Substitutions in a nanobody against an Erwinia fimbrial protein

Target, a fimbrial protein from Erwinia: MYRYIYFPAPEPIYRLYTEEFVVPVPVECRINNGTLINVPFGNVDSSLLTSSASTSPYHVERALSYKCNTSLSQDIKVVLAAAPAGFSDAVKTSNKDIGVVMLYKNQPVPPNGSYATTLVNGTGSDAVSFSVVKRGGTSPATGPFTGSGTLIISSL

Starting nanobody, numbered sequentially along the chain: EVQLVESGGGLVQPGGSLRLSCAASGYSGGFPFMGWYRQAPGKGREFVAAINSGGDTEYADSVKGRFTISRDNSKNTVYLQMNSLRAEDTAVYYCAAARRGESATLYWGQGTQVTVSS

Predicted complex (target, then binder):
Amino acid sequence: MYRYIYFPAPEPIYRLYTEEFVVPVPVECRINNGTLINVPFGNVDSSLLTSSASTSPYHVERALSYKCNTSLSQDIKVVLAAAPAGFSDAVKTSNKDIGVVMLYKNQPVPPNGSYATTLVNGTGSDAVSFSVVKRGGTSPATGPFTGSGTLIISSL
Amino acid sequence: EVQLVESGGGLVQPGGSLRLSCAASGYSGGFPFMGWYRQAPGKGREFVAAINSGGDTEYADSVKGRFTISRDNSKNTVYLQMNSLRAEDTAVYYCAAARRGESATLYWGQGTQVTVSS
């Protein structure tokens, strides 16, 4: 079972949703207790954007915590389910020339890509970051933008 | 608080060279982003070049091949080597830096004037 909480924002924001992973034995895992992870960027000046996440001036960090109702230790993967922007390994936003890149250990996680991590006694933690990028060679339109994605825990 | 101080601007003939410097102080955690922006009279501020702490770079198309960004992490200083300068490069050049954190925060220098005229 999983839960979405979506809030419209008046400013550029990326929303990261979480989803419970359920196996045939009733094991439940949650990311950040199943809460919505808001990633507001504040005022994003489109004239300041770069095309690569690694050199973006707009970069924010979020902690992830994983907790399952079991004491098993195991390797897992976390999948970023999201619509691709079509450039720079970015998630699509409401602005066709602006994307948001999630990074794990400073490496882009492309839309519908994943990273591997480890549970120890049914728990784990990671840090991820988010960068705002533009489609290369464009001057993105001004105004608010929004984007979203879902993190899904799965077995390797 | 974070402070950025630019230097190295001036008047130069077309085809000439300048080297800009920007020293950052007031934060010991380093800067994952440092970059240069410029603003010509009557125009908006535009991206010129960026460099991360690992040395990866990005350039605006208008300056590729002519400008080189570099940094010295031990001094928290970023440089812009500007070669083959043109009249359209005339602008105030601003240094920018960002630190890591849960919020996006950009810090700006006061700017240094670059004038390219014959």
């Amino acid at each position: 079972m999983y839960r979405y909480i979506y809030f419209p924002a008046p400013e550029p924001i990326y929303r990261l949703y979480t989803e419970e992973f359920v196996v045939p034995v009733p094991v439940e895992c949650r990311i950040n207790n199943g809460t919505l992870i808001n990633v507001p960027f504040g005022n994003v000046d489109s004239s300041l954007l770069t095309s690569s996440a690694s050199t973006s001036p707009y970069h924010v960090e979020r902690a992830l915590s994983y907790k399952c109702n079991t004491s098993l230790s195991q390797d897992i993967k976390v999948v970023l389910a999201a619509a691709p922007a079509g450039f720079s390994d970015a998630v699509k936003t409401s602005n066709k020339d602006i994307g948001v890149v999630m990074l794990y250990k400073n490496q882009p996680v492309p839309p519908n890509g994943s990273y591997a991590t480890t549970l120890v006694n049914g728990t784990g933690s990671d840090a991820v970051s988010f960068s705002v990028v533009k489609r290369g060679g464009t001057s993105p339109a001004t105004g608010p933008f929004t984007g979203s994605g879902t993190l899904i825990i799965s077995s390797l | 608080e974070v402070q950025l101080v630019e230097s190295g601007g001036g008047l130069v003939q077309p085809g000439g060279s300048l080297r800009l410097s920007c020293a950052a102080s007031g934060y010991s955690g380093g800067f994952p982003f440092m970059g240069w922006y410029r603003q010509a009279p009557g125009k908006g501020r535009e991206f010129v070049a960026a460099i991360n702490s690992g040395g990866d770079t990005e350039y605006a198309d208008s300056v590729k091949g002519r400008f080189t960004i570099s940094r010295d992490n031990s001094k928290n200083t970023v440089y812009l080597q500007m070669n083959s300068l043109r009249a359209e490069d005339t602008a105030v050049y601003y240094c920018a830096a960002a630190r890591r954190g849960e919020s996006a925060t950009l810090y700006w220098g006061q700017g240094t004037q670059v004038t390219v005229s014959s």

All structures and binding effects were predicted from modelled interfaces, and none was measured.

1. The predicted affinity of F33R/D56T/A98I, set against the starting design, came out far behind. In the binder, F33 of CDR1 had rested on the target's T55, S56 and P57 loop, while D56 (CDR2) and A98 (CDR3) only grazed that stretch. The mutant could not be placed reliably on the target. Trading a packed ring for a charged side chain was the likeliest cause, though the three substitutions were not separated.

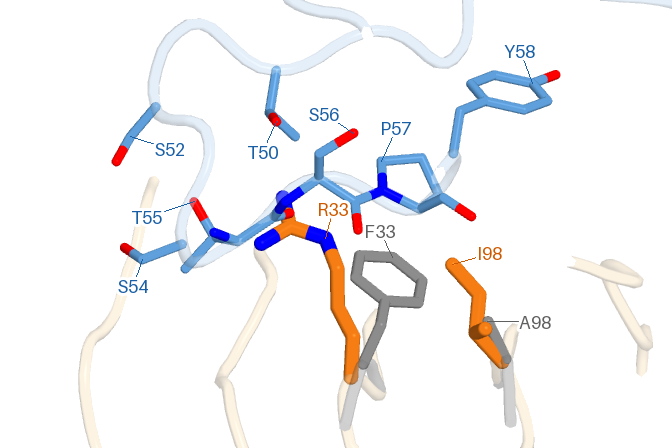
F33R and A98I, laid onto the earlier pose near target T55, S56 and P57, with old side chains gray, new ones orange and target residues blue. Dashes in these pictures mark polar contacts in a single prediction; the text counts only contacts that most of the models share.

2. Against the target, S103D was predicted to perform far worse than the running best, still the starting design. Binder S103, in CDR3, had only brushed target H59 and V60, yet with aspartate there no dependable binding mode emerged. Such light contacts did not explain so large a loss.

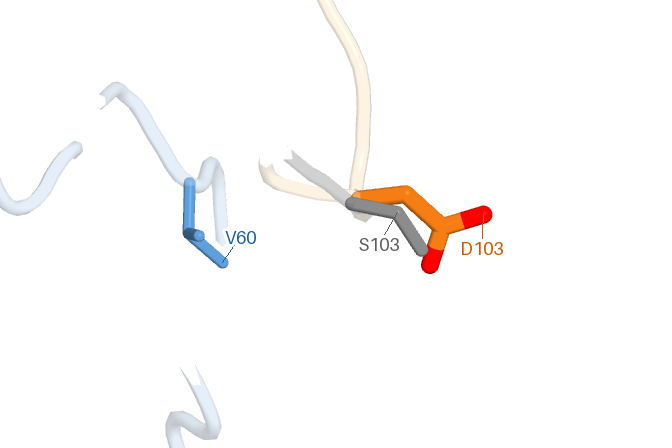
S103D beside target V60.

3. F33S seemed to hurt predicted binding badly. This substitution alone removed the binder's ring from target T55, S56 and P57, and the complex became uncertain. Aromatic rings stack well against proline, and serine was probably too small to cover that surface.

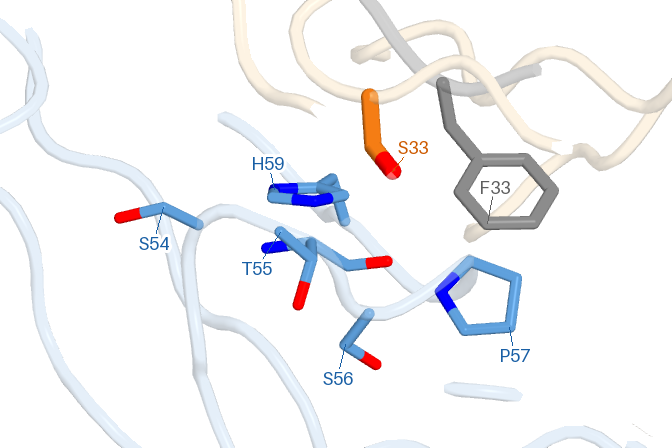
F33S with target S54 to P57 and H59.

4. Predicted affinity for G101S/E102P/A104P was severely compromised. The binder's CDR3 backbone had hydrogen-bonded through G101 to the main chain of target E61 and through E102 to target R62, while A104 lay loosely by target F41 and Y58 to V60. No convincing complex remained. Proline restricts the backbone and lacks an amide hydrogen, so the loop may have lost its fit, although replacing the glycine could also have contributed.

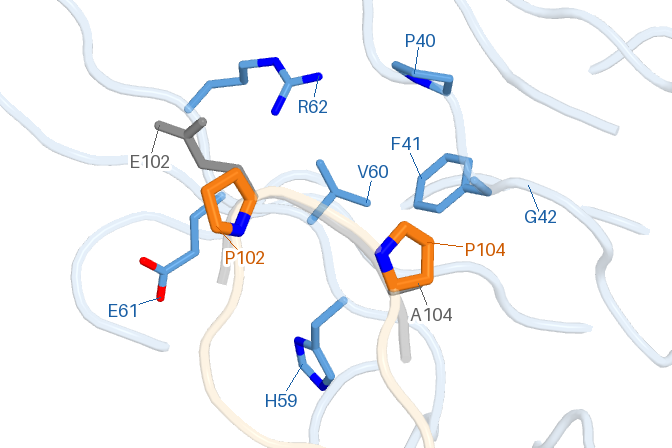
A104P and E102P near target F41 and H59 to R62.

5. The computed affinity of A50G/E58Q/G101D fell far behind that of the running best. Binder E58, in CDR2, had nestled among target T50, S51 and T55, hydrogen-bonding to the S51 and S52 backbone and the S51 and T55 hydroxyls. Binder A50 made only glancing contact nearby, and G101 paired with target E61. The mutant's placement was unreliable. Glutamine may have weakened the polar network, or aspartate may have been repelled by target E61.

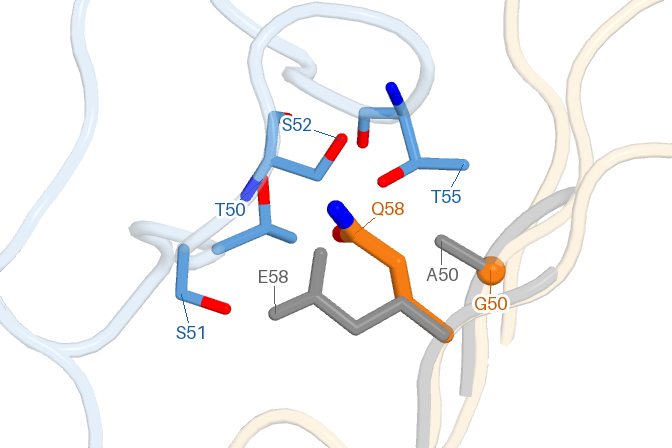
E58Q and A50G, laid onto the earlier pose, with target T50, S51, S52 and T55.

6. T57K/E102V/L106A performed far worse than the running best in the predictions. Binder L106, in CDR3, had leaned on target P57 and Y58, the binder's E102 backbone had bonded to target R62, and T57 in CDR2 had scarcely reached target T55. Shortening the leucine plausibly cost hydrophobic contact, but without a trustworthy model of the complex the loss could not be assigned.

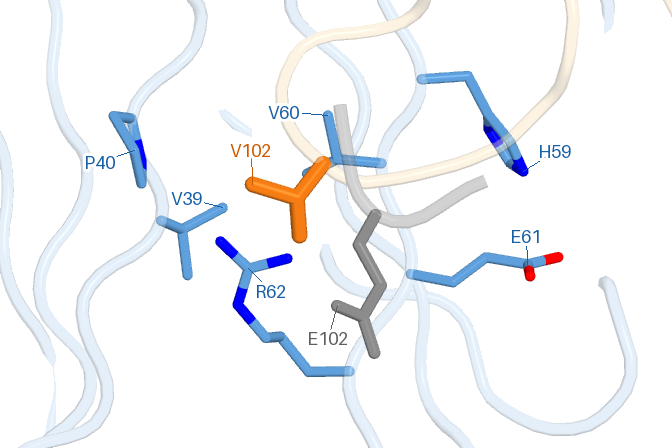
E102V, laid onto the earlier pose, near target V60, E61 and R62.

7. G101K appeared to hurt predicted binding. The binder's glycine had formed a main-chain hydrogen bond with target E61, whereas lysine kept no lasting contact with the target, despite its complementary charge. Glycine may have allowed a backbone shape at this point in CDR3 that larger residues adopt less easily.

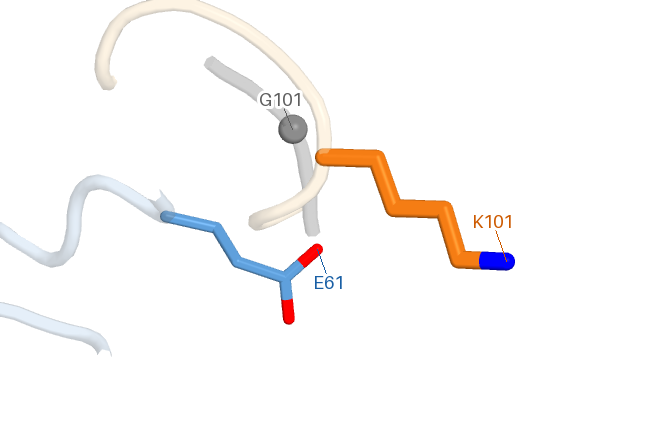
G101K beside target E61.

8. Expected affinity for N52E was heavily compromised. Binder N52, in CDR2, had sat against target S54 and hydrogen-bonded to its backbone, and the mutant had no well-defined bound position. Glutamate is longer and charged, and its side chain cannot donate a hydrogen bond, any of which could have spoiled this close fit.

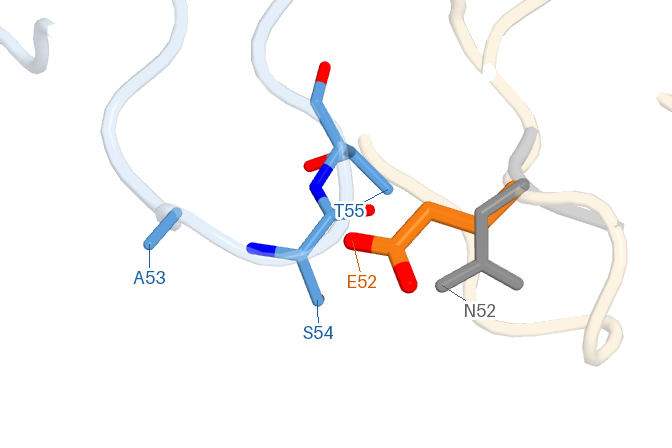
N52E, laid onto the earlier pose, with target A53, S54 and T55.

9. Set against the running best, the modelled affinity of A50L/T57D/S103Y came out far behind. All three binder residues had been marginal to the interface, with A50 near target T50 and T55, T57 near target T55, and S103 near target H59 and V60. The mutant did not dock convincingly. Leucine or tyrosine may have lacked room, but the old contacts offered no clear explanation.

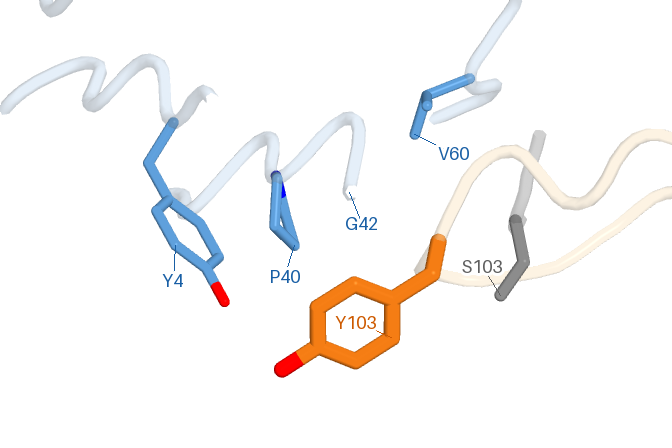
S103Y among target Y4, P40, G42 and V60.

10. Against the target, F33Y/E58R/R100W was predicted to fare far worse than the running best. Binder R100, in CDR3, had formed a salt bridge with target E61 and a hydrogen bond with target N106. Tryptophan removed that charge, E58R reversed the charge facing target S51 and T55, and F33Y added a hydroxyl to the ring on target T55 to P57. No reliable complex resulted, and any of these could have been responsible.

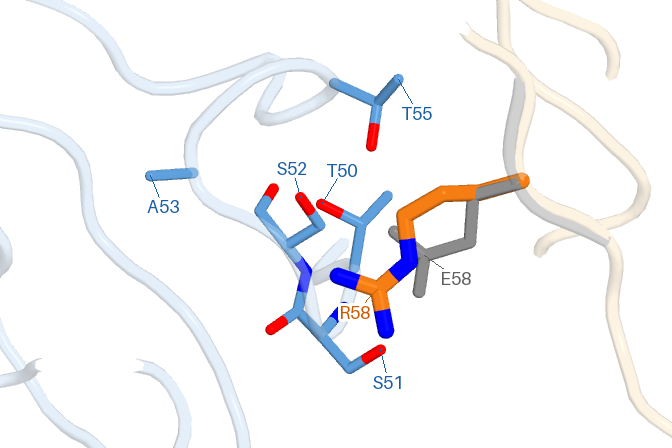
E58R, laid onto the earlier pose, with target T50 to A53 and T55.

11. F33N seemed to hurt computed binding. Asparagine stayed against target T55 and hydrogen-bonded to the S56 backbone, but gave up the ring's packing on target S56 and P57. Binder A98 picked up contact with P57. The loss was milder than with serine, suggesting that a mid-sized polar residue replaced part of what phenylalanine supplied.

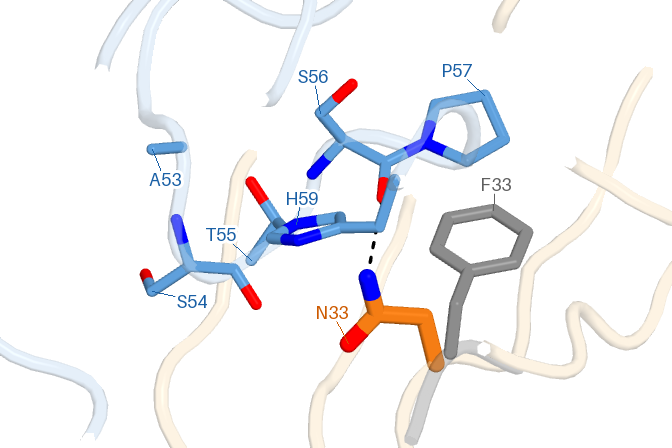
F33N with target T55, S56 and P57.

12. Predicted affinity for D56S was essentially unaltered. Like aspartate, serine at this CDR2 position only skimmed target S54 and T55, and elsewhere binder L106 lost its contact with target Y58. The charge appeared dispensable in this background. The substitution was not carried forward, and the starting design remained the running best.

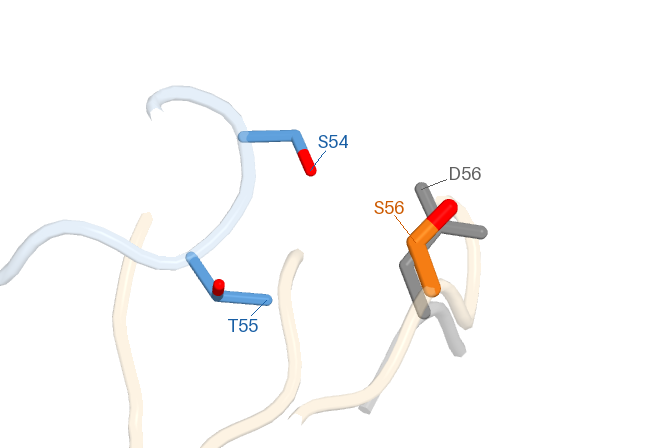
D56S beside target S54 and T55.

13. The predicted affinity of P32R/S103E/A104V came out ahead of the running best. Binder P32, in CDR1, had made no stable contact, whereas arginine hydrogen-bonded to the backbone of target S56 and P57 and lay against H59. Its long side chain is well suited to reaching exposed carbonyls. In CDR3, valine packed against target Y58 and H59, which alanine had only grazed, while E103 stayed peripheral. Binder framework residue R45 gained a salt bridge to target D45 and contact with L48, and the binder's G101 lost its bond to target E61. The arginine and valine were plausible contributors, though neither was isolated here. Glutamate's presence at 103 also argued against charge alone explaining S103D. All three substitutions were carried forward.

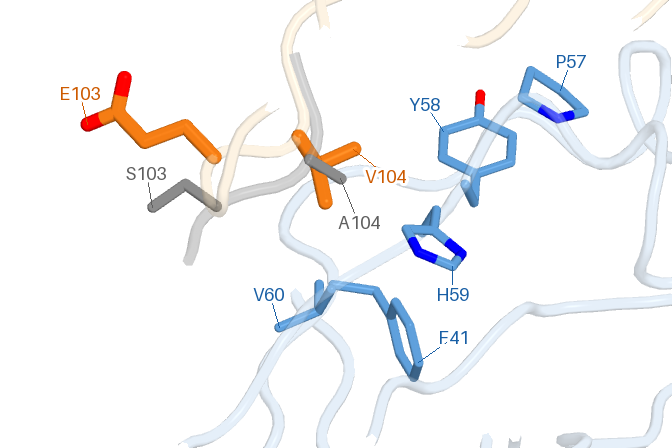
A104V and S103E with target F41, Y58, H59 and V60.

14. S53D was predicted to perform better than the new running best. Neither serine nor aspartate at this CDR2 position held a contact with the target, and binder R45 lost its recent contacts with target D45 and L48. The contacts therefore did not explain the gain, which may have come indirectly through loop shape or electrostatics. S53D was kept.

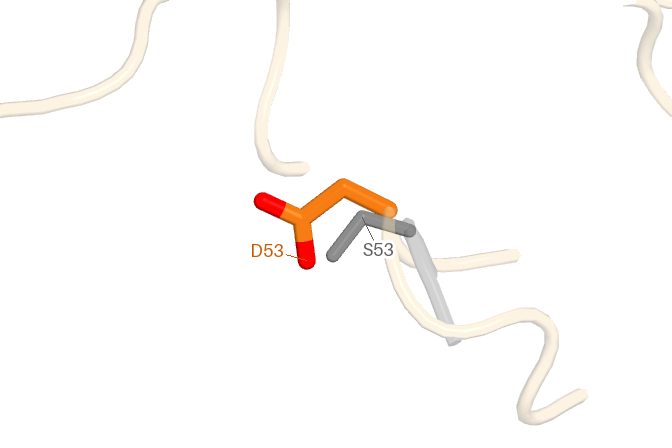
S53D, with no target residue close enough to be drawn.

15. E102Y seemed to help predicted binding. In the running best, binder E102 only brushed target V60, E61 and R62. Tyrosine packed against R62, and the backbone hydrogen bond seen in the starting design returned. An aromatic ring is a good partner for arginine, and removing an acid near target E61 may also have helped. Binder R32 gained hydrogen bonds to target H59 and the A53 backbone while releasing the P57 backbone. Binder A50 settled onto target T55, and binder L106 left target P57. E102Y joined the running best.

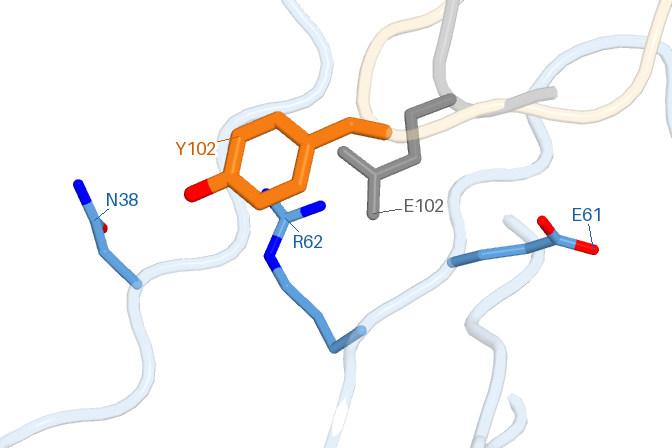
E102Y with target N38, E61 and R62.

16. Modelled affinity for R32T was severely compromised. Threonine still touched target H59 but lost the arginine's hydrogen bonds to H59 and to the backbone of A53 and S56. Binder E58 also stopped packing against target S51. This single substitution showed that the arginine mattered in this background, probably for its reach and hydrogen-bond donors.

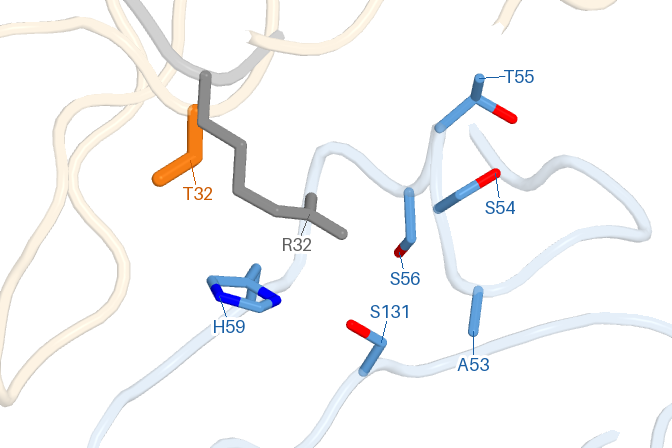
R32T near target A53, S56 and H59.

17. The expected affinity of R32H/F33Y/V104M came out far behind the running best. Histidine, like threonine, kept contact with target H59 without the arginine's hydrogen bonds. Tyrosine covered target T55 to P57 as phenylalanine had, and methionine lay on target Y58 and V60, where valine had by then been touching F41 and Y58. Packing was also lost between binder D56 and target S54, and between binder E58 and target S51. Given R32T, losing the arginine may have been enough, leaving the other two substitutions unresolved.

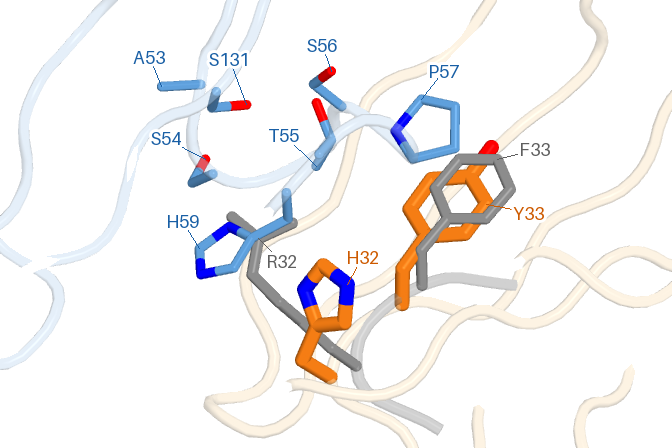
R32H and F33Y with target A53 to P57 and H59.

18. Against the target, F33W/T57W/Y102E was computed to perform far worse than the running best. Tryptophans replaced binder F33, on the target's T55 to P57 loop, and binder T57, at the edge of target T55, while Y102E removed the ring from target R62. No credible bound arrangement was found. Earlier designs had docked well with E102, so crowding by one or both tryptophans probably added to the cost of that reversion.

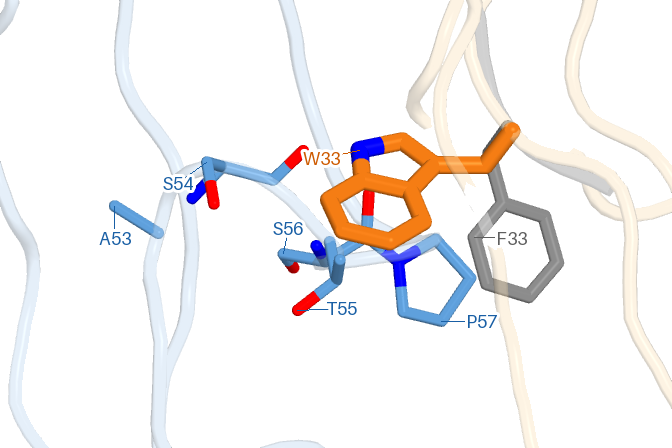
F33W, laid onto the earlier pose, with target A53 to P57.

The best design overall was mutant 15, which carried P32R/S53D/E102Y/S103E/A104V. It had a confidently modelled interface and was predicted to bind far better than the starting nanobody.

Final sequence: EVQLVESGGGLVQPGGSLRLSCAASGYSGGFRFMGWYRQAPGKGREFVAAINDGGDTEYADSVKGRFTISRDNSKNTVYLQMNSLRAEDTAVYYCAAARRGYEVTLYWGQGTQVTVSS

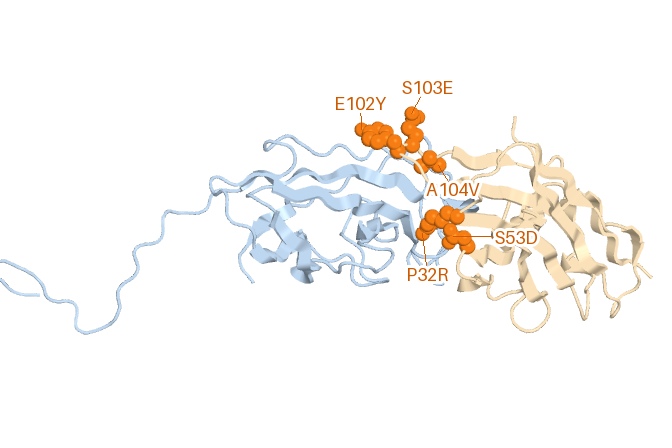
The whole final complex, with the target pale blue, the binder pale orange and side chains that differ from the start as orange spheres.

The predictions favored a binder that followed the target from L48, along the T50 to P57 loop, to the Y58 to R62 strand. The loop, rich in serine and threonine, called for hydrogen-bonding side chains and an aromatic cover. Single substitutions supported binder R32 as a long donor to the target backbone, F33 as a ring over target T55 to P57, and N52 as a short amide at target S54. Binder E58 supplied an acceptor for target S51, S52 and T55, though it was only changed alongside other residues. In the framework, Y37, R45 and W108 surrounded target L48 and F47 met target T50, but none was tested.

Along the strand, the predictions favored glycine at binder position 101 and tyrosine at 102, facing target E61 and R62. The salt bridge from binder R100 to target E61, and the compact hydrophobic V104 on target F41 and Y58, also looked worth keeping, on the weaker evidence of combined substitutions. Aspartate was preferred at binder position 53 without a direct contact, and position 56 tolerated serine. The changes to avoid in the binder, by these predictions, were shorter residues at 32, small polar ones at 33, glutamate at 52, lysine at 101 and aspartate at 103. Prolines in CDR3 and tryptophans facing the target loop were also disfavored, but were seen only in combination.